Fitting a nanobody to an acyl carrier protein

An arginine sits near the end of one helix in an acyl carrier protein from Nocardiopsis, a positive charge on a small and largely acidic protein. That protein was the target here, and a nanobody was the binder. All structures and binding effects below were model predictions, so experiments might show something different.

The target sequence: MSATQDLFFDIFSTVAGVPLEELATDATLDSLDVDSLLLIELTVAVQKRTGVVIEETDMVPEATLGEIVALLDKQLQEA

The starting nanobody: QVQLVESGGGLVQAGGSLRLSCAASGFTIRNLAAHWYRQAPGKEREWVAAIEGDDDSTHYADSVKGRFTISRDNAKNTVYLQMNSLKPEDTAVYYCNVRDVLGLGTVEKYWGQGTQVTVSS

Modelled complex:
């Protein structure tokens, strides 16, 4: 698996309290019951741990974890 | 004055090892996300490794996993990249990147000048 996926899934699992084995790239934020407060916590955690700024507007309920990983990966590559 | 200075590059035989250093001055690297990148001639810069700003967890590109180790020494305000089992394809200029979180949605990115690593067969 990509290093970016490992990084994001670890952050998500920690922040949301969802076991790593329940996370899949095709899961949507909505299917994992992510609300607006959790989105803020995820955004803050990603920024603190990676130095990548993700807009809350990119984290819509229908976004999959795999799509967010791809956004992170692009941001890390663009530096 | 804020500065990152990489050092430790050089010429090494395949299978050898090097340790790169990235010394920060003018700011403290404690709890900041740090990354190593590399750029080979004629190629785009590629991400190599990260050490997280929260708990120092480490992550690696597949091409270096198991061979490279990123670490941090807060007392020396320095990030390291230990490179073992070097291959000719690891030849590149290596850049240190540190990201300072100034506020939600605001991150300052600092870059070093780069250090050349050349791996001969």
């Amino acid at each position: 698996m990509s290093a970016t996926q490992d990084l994001f899934f670890d952050i998500f699992s920690t922040v949301a309290g969802v076991p790593l084995e329940e996370l899949a790239t095709d899961a949507t934020l909505d299917s994992l019951d992510v609300d607006s407060l959790l989105l803020i916590e995820l955004t803050v955690a990603v920024q603190k741990r990676t130095g990548v700024v993700i807009e809350e507007t990119d984290m819509v309920p229908e976004a999959t974890l795999g799509e967010i990983v791809a956004l992170l990966d692009k941001q890390l590559q663009e530096a | 004055q804020v500065q990152l200075v990489e050092s430790g590059g050089g010429l090494v035989q395949a299978g050898g090892s090097l340790r790169l250093s990235c010394a920060a001055s003018g700011f403290t690297i404690r709890n900041l996300a740090a990354h190593w990148y590399r750029q080979a001639p004629g190629k785009e810069r590629e991400w190599v490794a990260a050490i997280e700003g929260d708990d120092d967890s480490t992550h690696y590109a597949d091409s270096v996993k198991g061979r490279f180790t990123i670490s941090r020494d807060n007392a020396k305000n320095t990030v390291y990249l230990q490179m073992n089992s070097l291959k000719p394809e690891d030849t590149a200029v290596y850049y240190c990147n540190v990201r300072d979180v100034l506020g939600l949605g605001t991150v300052e990115k600092y870059w070093g000048q780069g250090t050349q690593v050349t791996v001969s067969s």

Residues are numbered sequentially along each chain, without an antibody numbering scheme. Each round altered the working design, meaning the best one so far. At first that was the starting nanobody, which the model could not place reliably on the target.

The first round tried L104Y+K109N in the binder's CDR3 loop, which decreased predicted affinity. A leucine became a larger aromatic residue and a lysine lost its charge, but neither version had a dependable placement, so no contacts could explain the difference. The starting sequence stayed.

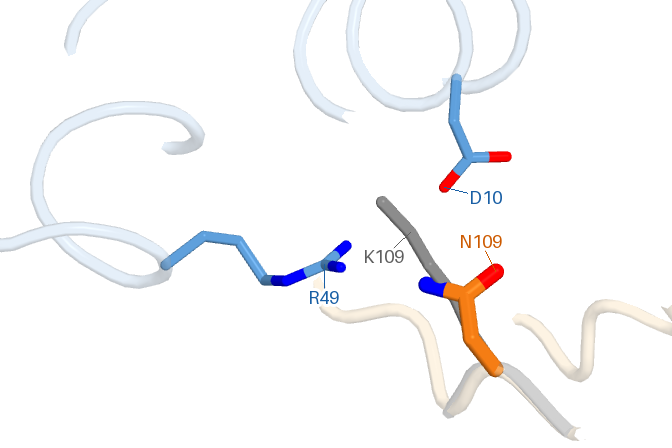
K109N with target D10 and R49, the old binder laid onto the new pose; in all close-ups the old side chain is gray, the new one orange and target residues blue. These views use one predicted model apiece and draw its polar contacts as dashes; a bond that most other predictions lack is treated as absent in the text.

Round two compared E52F+R99V with the working design, and predicted binding was stronger. A well-defined complex appeared. The binder's F52, in CDR2, lay against target L7, I11 and R49, while its V99, in CDR3, rested on target T50 and G51. Both changes replaced a charge with a nonpolar group, which plausibly suited a patch of hydrophobic side chains and the carbon stem of an arginine. Their separate contributions were unknown, and both were carried forward.

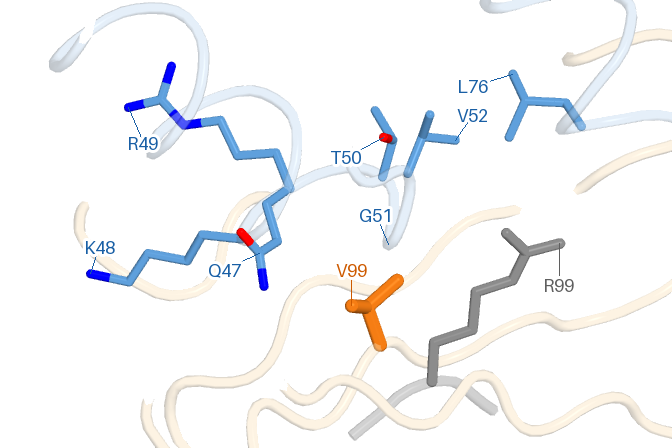
R99V beside the target stretch from Q47 to V52, with L76.

In round three, modelling H59S suggested better binding. The CDR2 histidine had both hydrogen-bonded to target D10 and pressed against it, and serine kept the bond with less bulk. Nearby, binder D55 gained a salt bridge to target R49, although binder H35 lost touch with target L7 and binder F52 with target I11. The smaller residue may have let the loop settle closer to the arginine. S59 joined the working design.

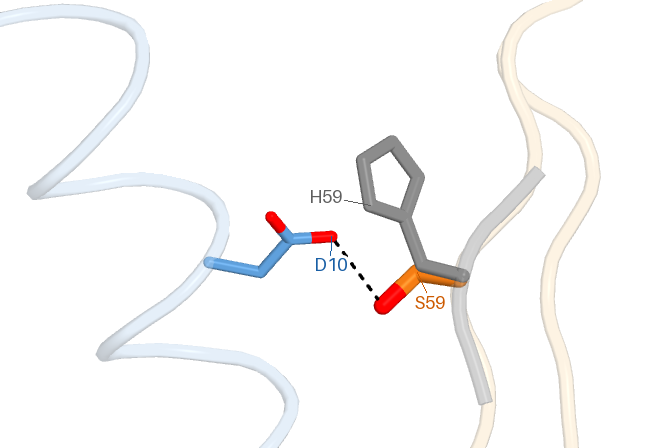
H59S beside target D10.

Round four brought D55E+S57K, a large step backward in predicted binding. In CDR2, D55 had formed a salt bridge with target R49, which S57 only grazed. The variant had no reliable placement. Glutamate kept the charge but lengthened its reach, and lysine put a positive charge near the arginine, so either could have disturbed the pairing. The pair was dropped.

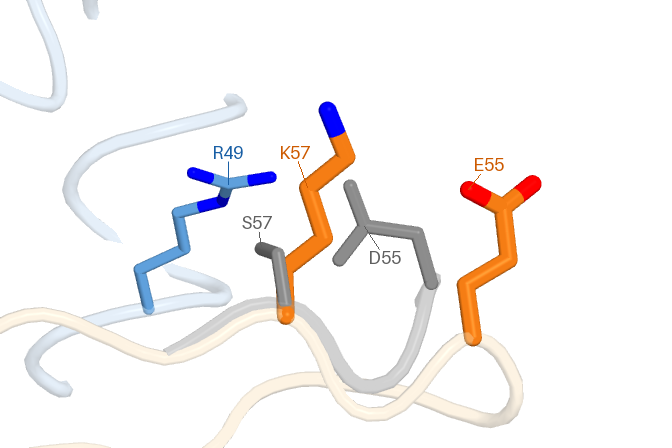
D55E+S57K near target R49, the variant laid onto the earlier design's pose.

In round five the binder was changed by D55L alone. What followed was a severe impairment of predicted binding, and the model could no longer settle on a complex. Leucine is roughly the size of aspartate but cannot form its salt bridge to target R49. With the previous round, this suggested that the position favored a short acidic side chain, and D55 stayed.

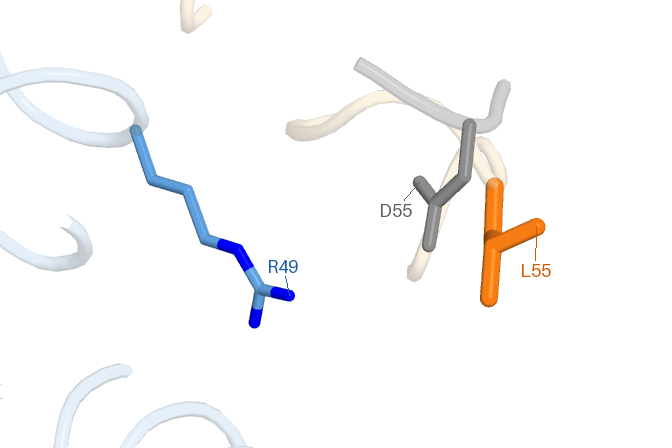
D55L beside target R49.

The F52S+V99R changes of round six sharply compromised predicted affinity. The binder shifted on the target. Its S52 still touched target R49 but lacked the phenylalanine's contact with L7. Its R99 gave up the valine's contact with target T50, lying against G51 and L76 and hydrogen-bonding to the backbone of Q75 and L76. Binder A33 and H35 also slid from target R49 to T50. The new hydrogen bonds apparently did not make up for the lost fit, and neither change was kept.

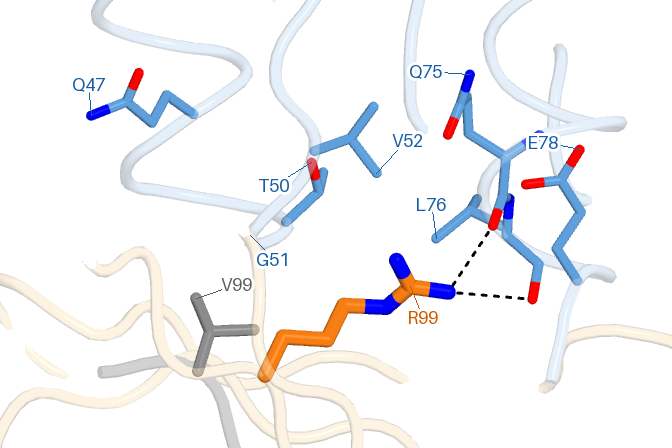
V99R with target T50, G51, Q75 and L76 among the residues drawn.

Round seven introduced F52Q+D54Y into CDR2 and greatly decreased predicted affinity. No dependable complex remained. Glutamine replaced the ring that had covered target L7 and R49, while tyrosine removed the charge with which binder D54 had formed its own salt bridge to R49. Either loss could have been responsible, and the working design was unchanged.

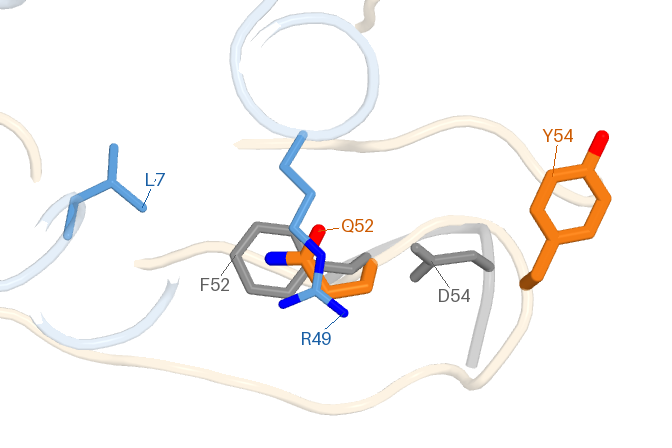
F52Q+D54Y near target L7 and R49, the variant laid onto the earlier design's pose.

Round eight set D54E+V99T against the working design, and predicted binding was much weaker, with the binder's position left uncertain. Both changes looked mild. Glutamate lengthened the acid that had paired with target R49, and threonine put a hydroxyl in place of a methyl on the valine that had met target T50 and G51. The site may have been sensitive to reach, polarity or both. The pair was discarded.

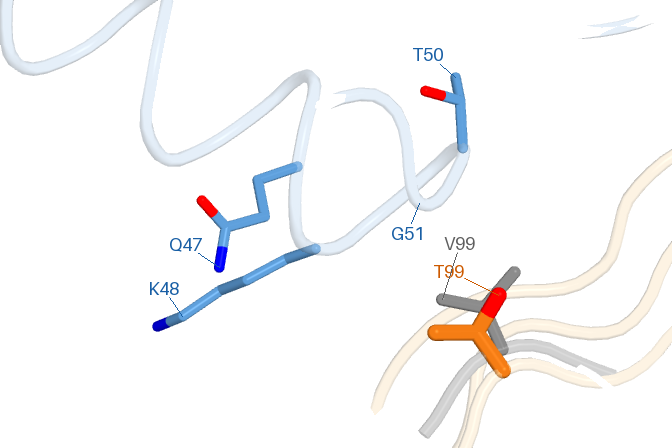
V99T near target Q47, K48, T50 and G51, the variant laid onto the earlier design's pose.

For round nine, modelling F52S+G105A suggested far poorer binding, without a trustworthy placement. Serine again removed the binder's ring from target L7 and R49. G105, in CDR3, had only brushed target Q47 and V53, though alanine could also have restricted the loop's shape. Two poor results sharing F52S cast suspicion on that change without isolating it. Both original residues stayed.

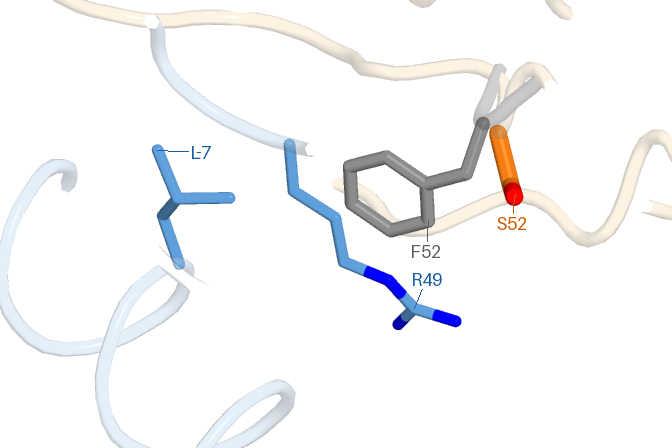
F52S near target L7 and R49, the variant laid onto the earlier design's pose.

In round ten, A34V+F52L was a major step backward in computed binding, and the complex became uncertain. Leucine kept binder position 52 hydrophobic but lacked the broad, flat face that had met target L7 and R49. A34, in CDR1, had no consistent target contact, so any effect of valine may have come through the nanobody's own packing. Neither was adopted.

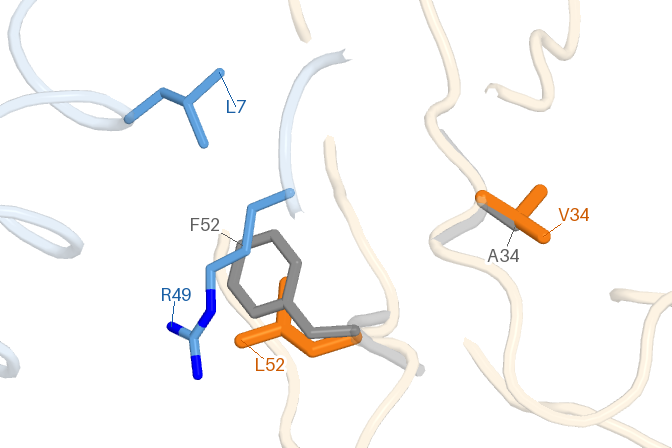
A34V+F52L with target L7 and R49, the variant laid onto the earlier design's pose.

Round eleven changed the binder by S59K+L104K. The predicted result was a heavy impairment, with no clear docking position. Lysine might have seemed a natural partner for target D10, but it replaced the serine's compact hydrogen bond with a long, flexible chain. Binder L104 had made no lasting contact, leaving its share unexplained. Both lysines were rejected.

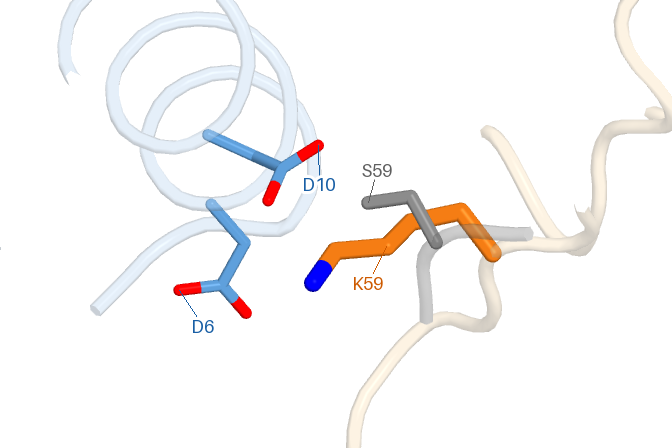
S59K beside target D6 and D10.

The A33T+K109Y changes of round twelve greatly boosted predicted affinity. In CDR1, T33 kept the alanine's contact with target R49 and added a hydrogen bond to the backbone of K48. In CDR3, where lysine had only leaned on target G51, Y109 lay across T50, G51 and A79 and hydrogen-bonded to the backbone of T50 and G51. Neighbors adjusted: binder V101 moved from target K48 to Q47, V99 left target G51, and V107 left target Q47.

Backbone groups at the end of a helix often lack hydrogen-bond partners, which may be why these hydroxyl-bearing residues fitted. Both entered the working design and shared the credit.

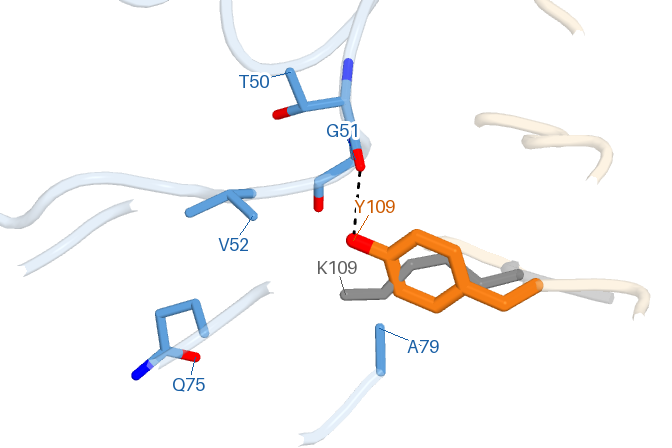
K109Y with target T50, G51, V52, Q75 and A79.

Round thirteen placed G103A+V107M in CDR3 and decreased predicted affinity. M107 kept the valine's contact with target G51 and also reached Q47, but A103 lost the glycine's faint touch on Q47. Binder V101 came away from Q47 too, and binder W111 from target A79. The added bulk seemed to displace existing contacts, and the pair was set aside.

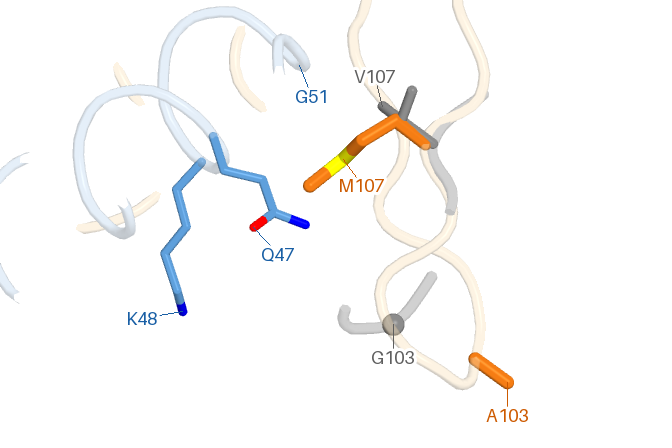
G103A+V107M near target Q47, K48 and G51.

Round fourteen compared T33D+L104V with the working design, and predicted binding was far weaker. Binder D33 formed a salt bridge with target R49 but lacked the threonine's hydrogen bond to the K48 backbone. Previously out of steady contact, binder position 104 now skimmed target Q47. Meanwhile binder D55 lost its bridge to R49, F52 left target L7, and S59 fitted less closely against target D10. The extra acid may simply have competed for an arginine that already had partners. Neither change was retained.

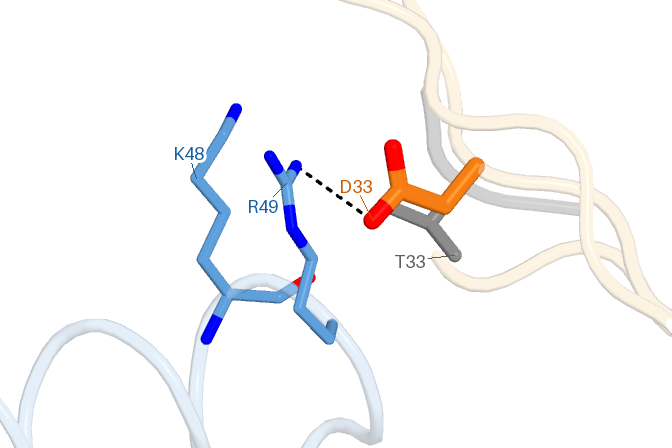
T33D beside target K48 and R49.

In round fifteen, modelling F52D suggested much poorer binding, and the binder had no dependable position. This change isolated the CDR2 phenylalanine. Aspartate offered a charge complementary to target R49 but could not cover the arginine's stem or target L7 as the ring had. Nonpolar coverage appeared to matter more here than another charge, so F52 stayed.

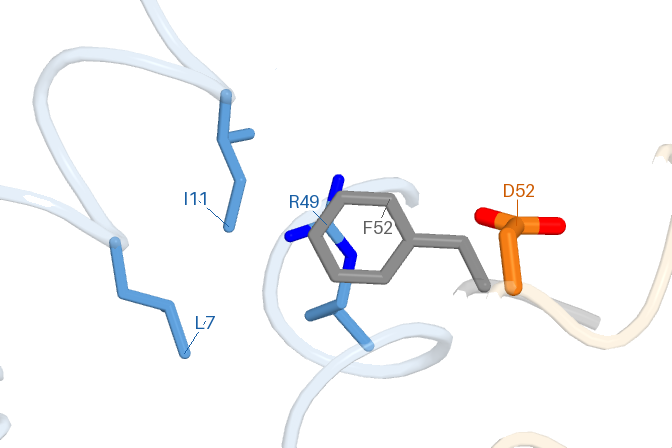
F52D beside target L7, I11 and R49.

In terms of predicted binding, round sixteen's F52L+Y109H was a long step backward, leaving no reliable complex. Leucine again replaced the binder's ring at target L7 and R49. Histidine was shorter than the tyrosine and probably could not reproduce its backbone bonds to target T50 and G51 or its reach to A79. The blame could not be divided, and both changes were dropped.

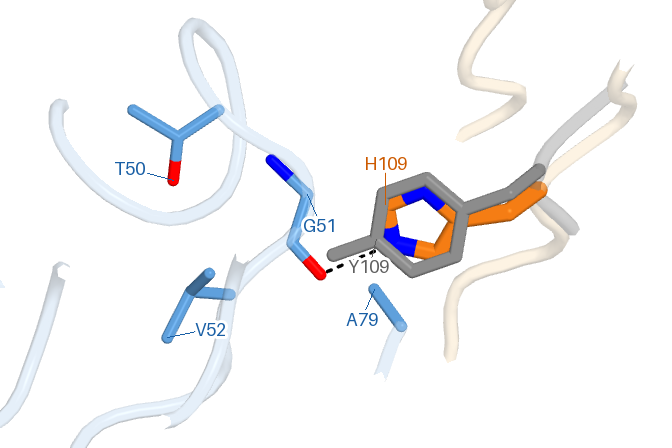
Y109H beside target T50, G51, V52 and A79.

Round seventeen changed CDR3 by V101P+Y109K, and a steep loss of predicted binding followed. K109 touched only target G51, without the tyrosine's hydrogen bonds or its contacts with T50 and A79. P101 merely grazed target K48, whereas valine had rested on Q47, a contact that passed to binder V107. Losing the tyrosine was a plausible cause, though proline may also have distorted the loop. The pair was not kept.

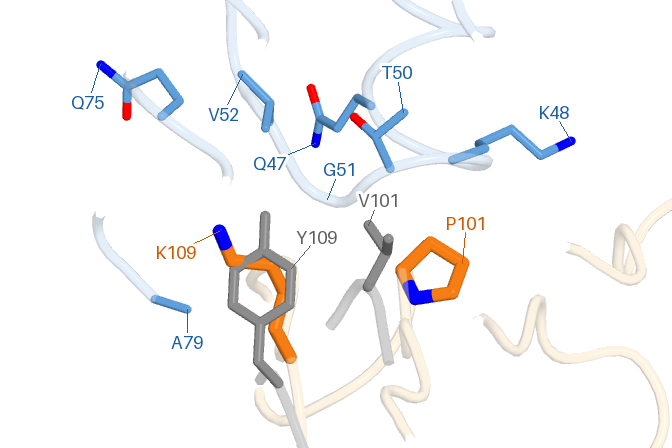
V101P+Y109K with target Q47, K48, T50, G51 and A79 among the residues drawn.

The best design overall came from round twelve and carried A33T+E52F+H59S+R99V+K109Y. It had a confidently modelled interface and was predicted to bind far better than the start.

Its sequence: QVQLVESGGGLVQAGGSLRLSCAASGFTIRNLTAHWYRQAPGKEREWVAAIFGDDDSTSYADSVKGRFTISRDNAKNTVYLQMNSLKPEDTAVYYCNVVDVLGLGTVEYYWGQGTQVTVSS

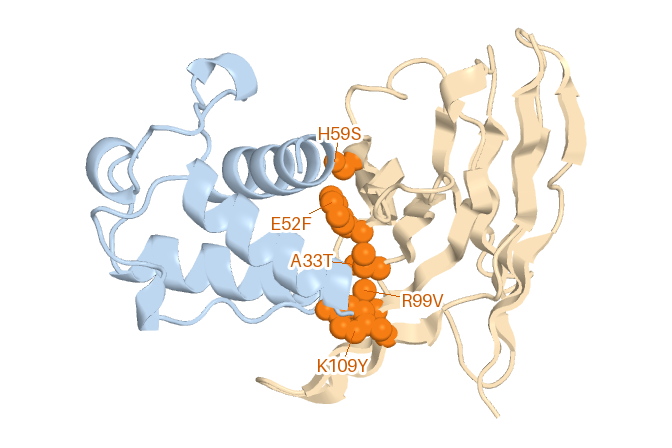
The whole final complex, with the target pale blue, the binder pale orange and the side chains that differ from the start as orange spheres.

For this target, the predictions favored a binder built around R49 and the helix end beside it. The arginine was best met by short acids at binder positions 54 and 55, with a phenylalanine at 52 covering its stem and target L7. Single changes supported F52 and D55 directly, as they did a small hydrogen-bonding serine at 59 facing target D10.

The target backbone from K48 to G51 took hydrogen bonds from binder T33, H35 and Y109, while compact valines at binder positions 99, 101 and 107 lay against target T50, Q47 and G51. The support for these came from combined changes or contacts alone. The untested framework completed the interface, with binder W47 against target A3, D6 and L7, R45 bonding to the backbone of target L76 and Q77, and W111 on target A79. Binder E44 and D62 remained near like charges at target D73 and D6.

The predictions argued against giving up the ring at binder position 52 or the charge at 55. With less certainty, they also disfavored lengthening the CDR2 acids, crowding another acid around target R49, placing lysine at 57 or 59, adding bulk at 103 and 107, and replacing the valine at 99 or the tyrosine at 109.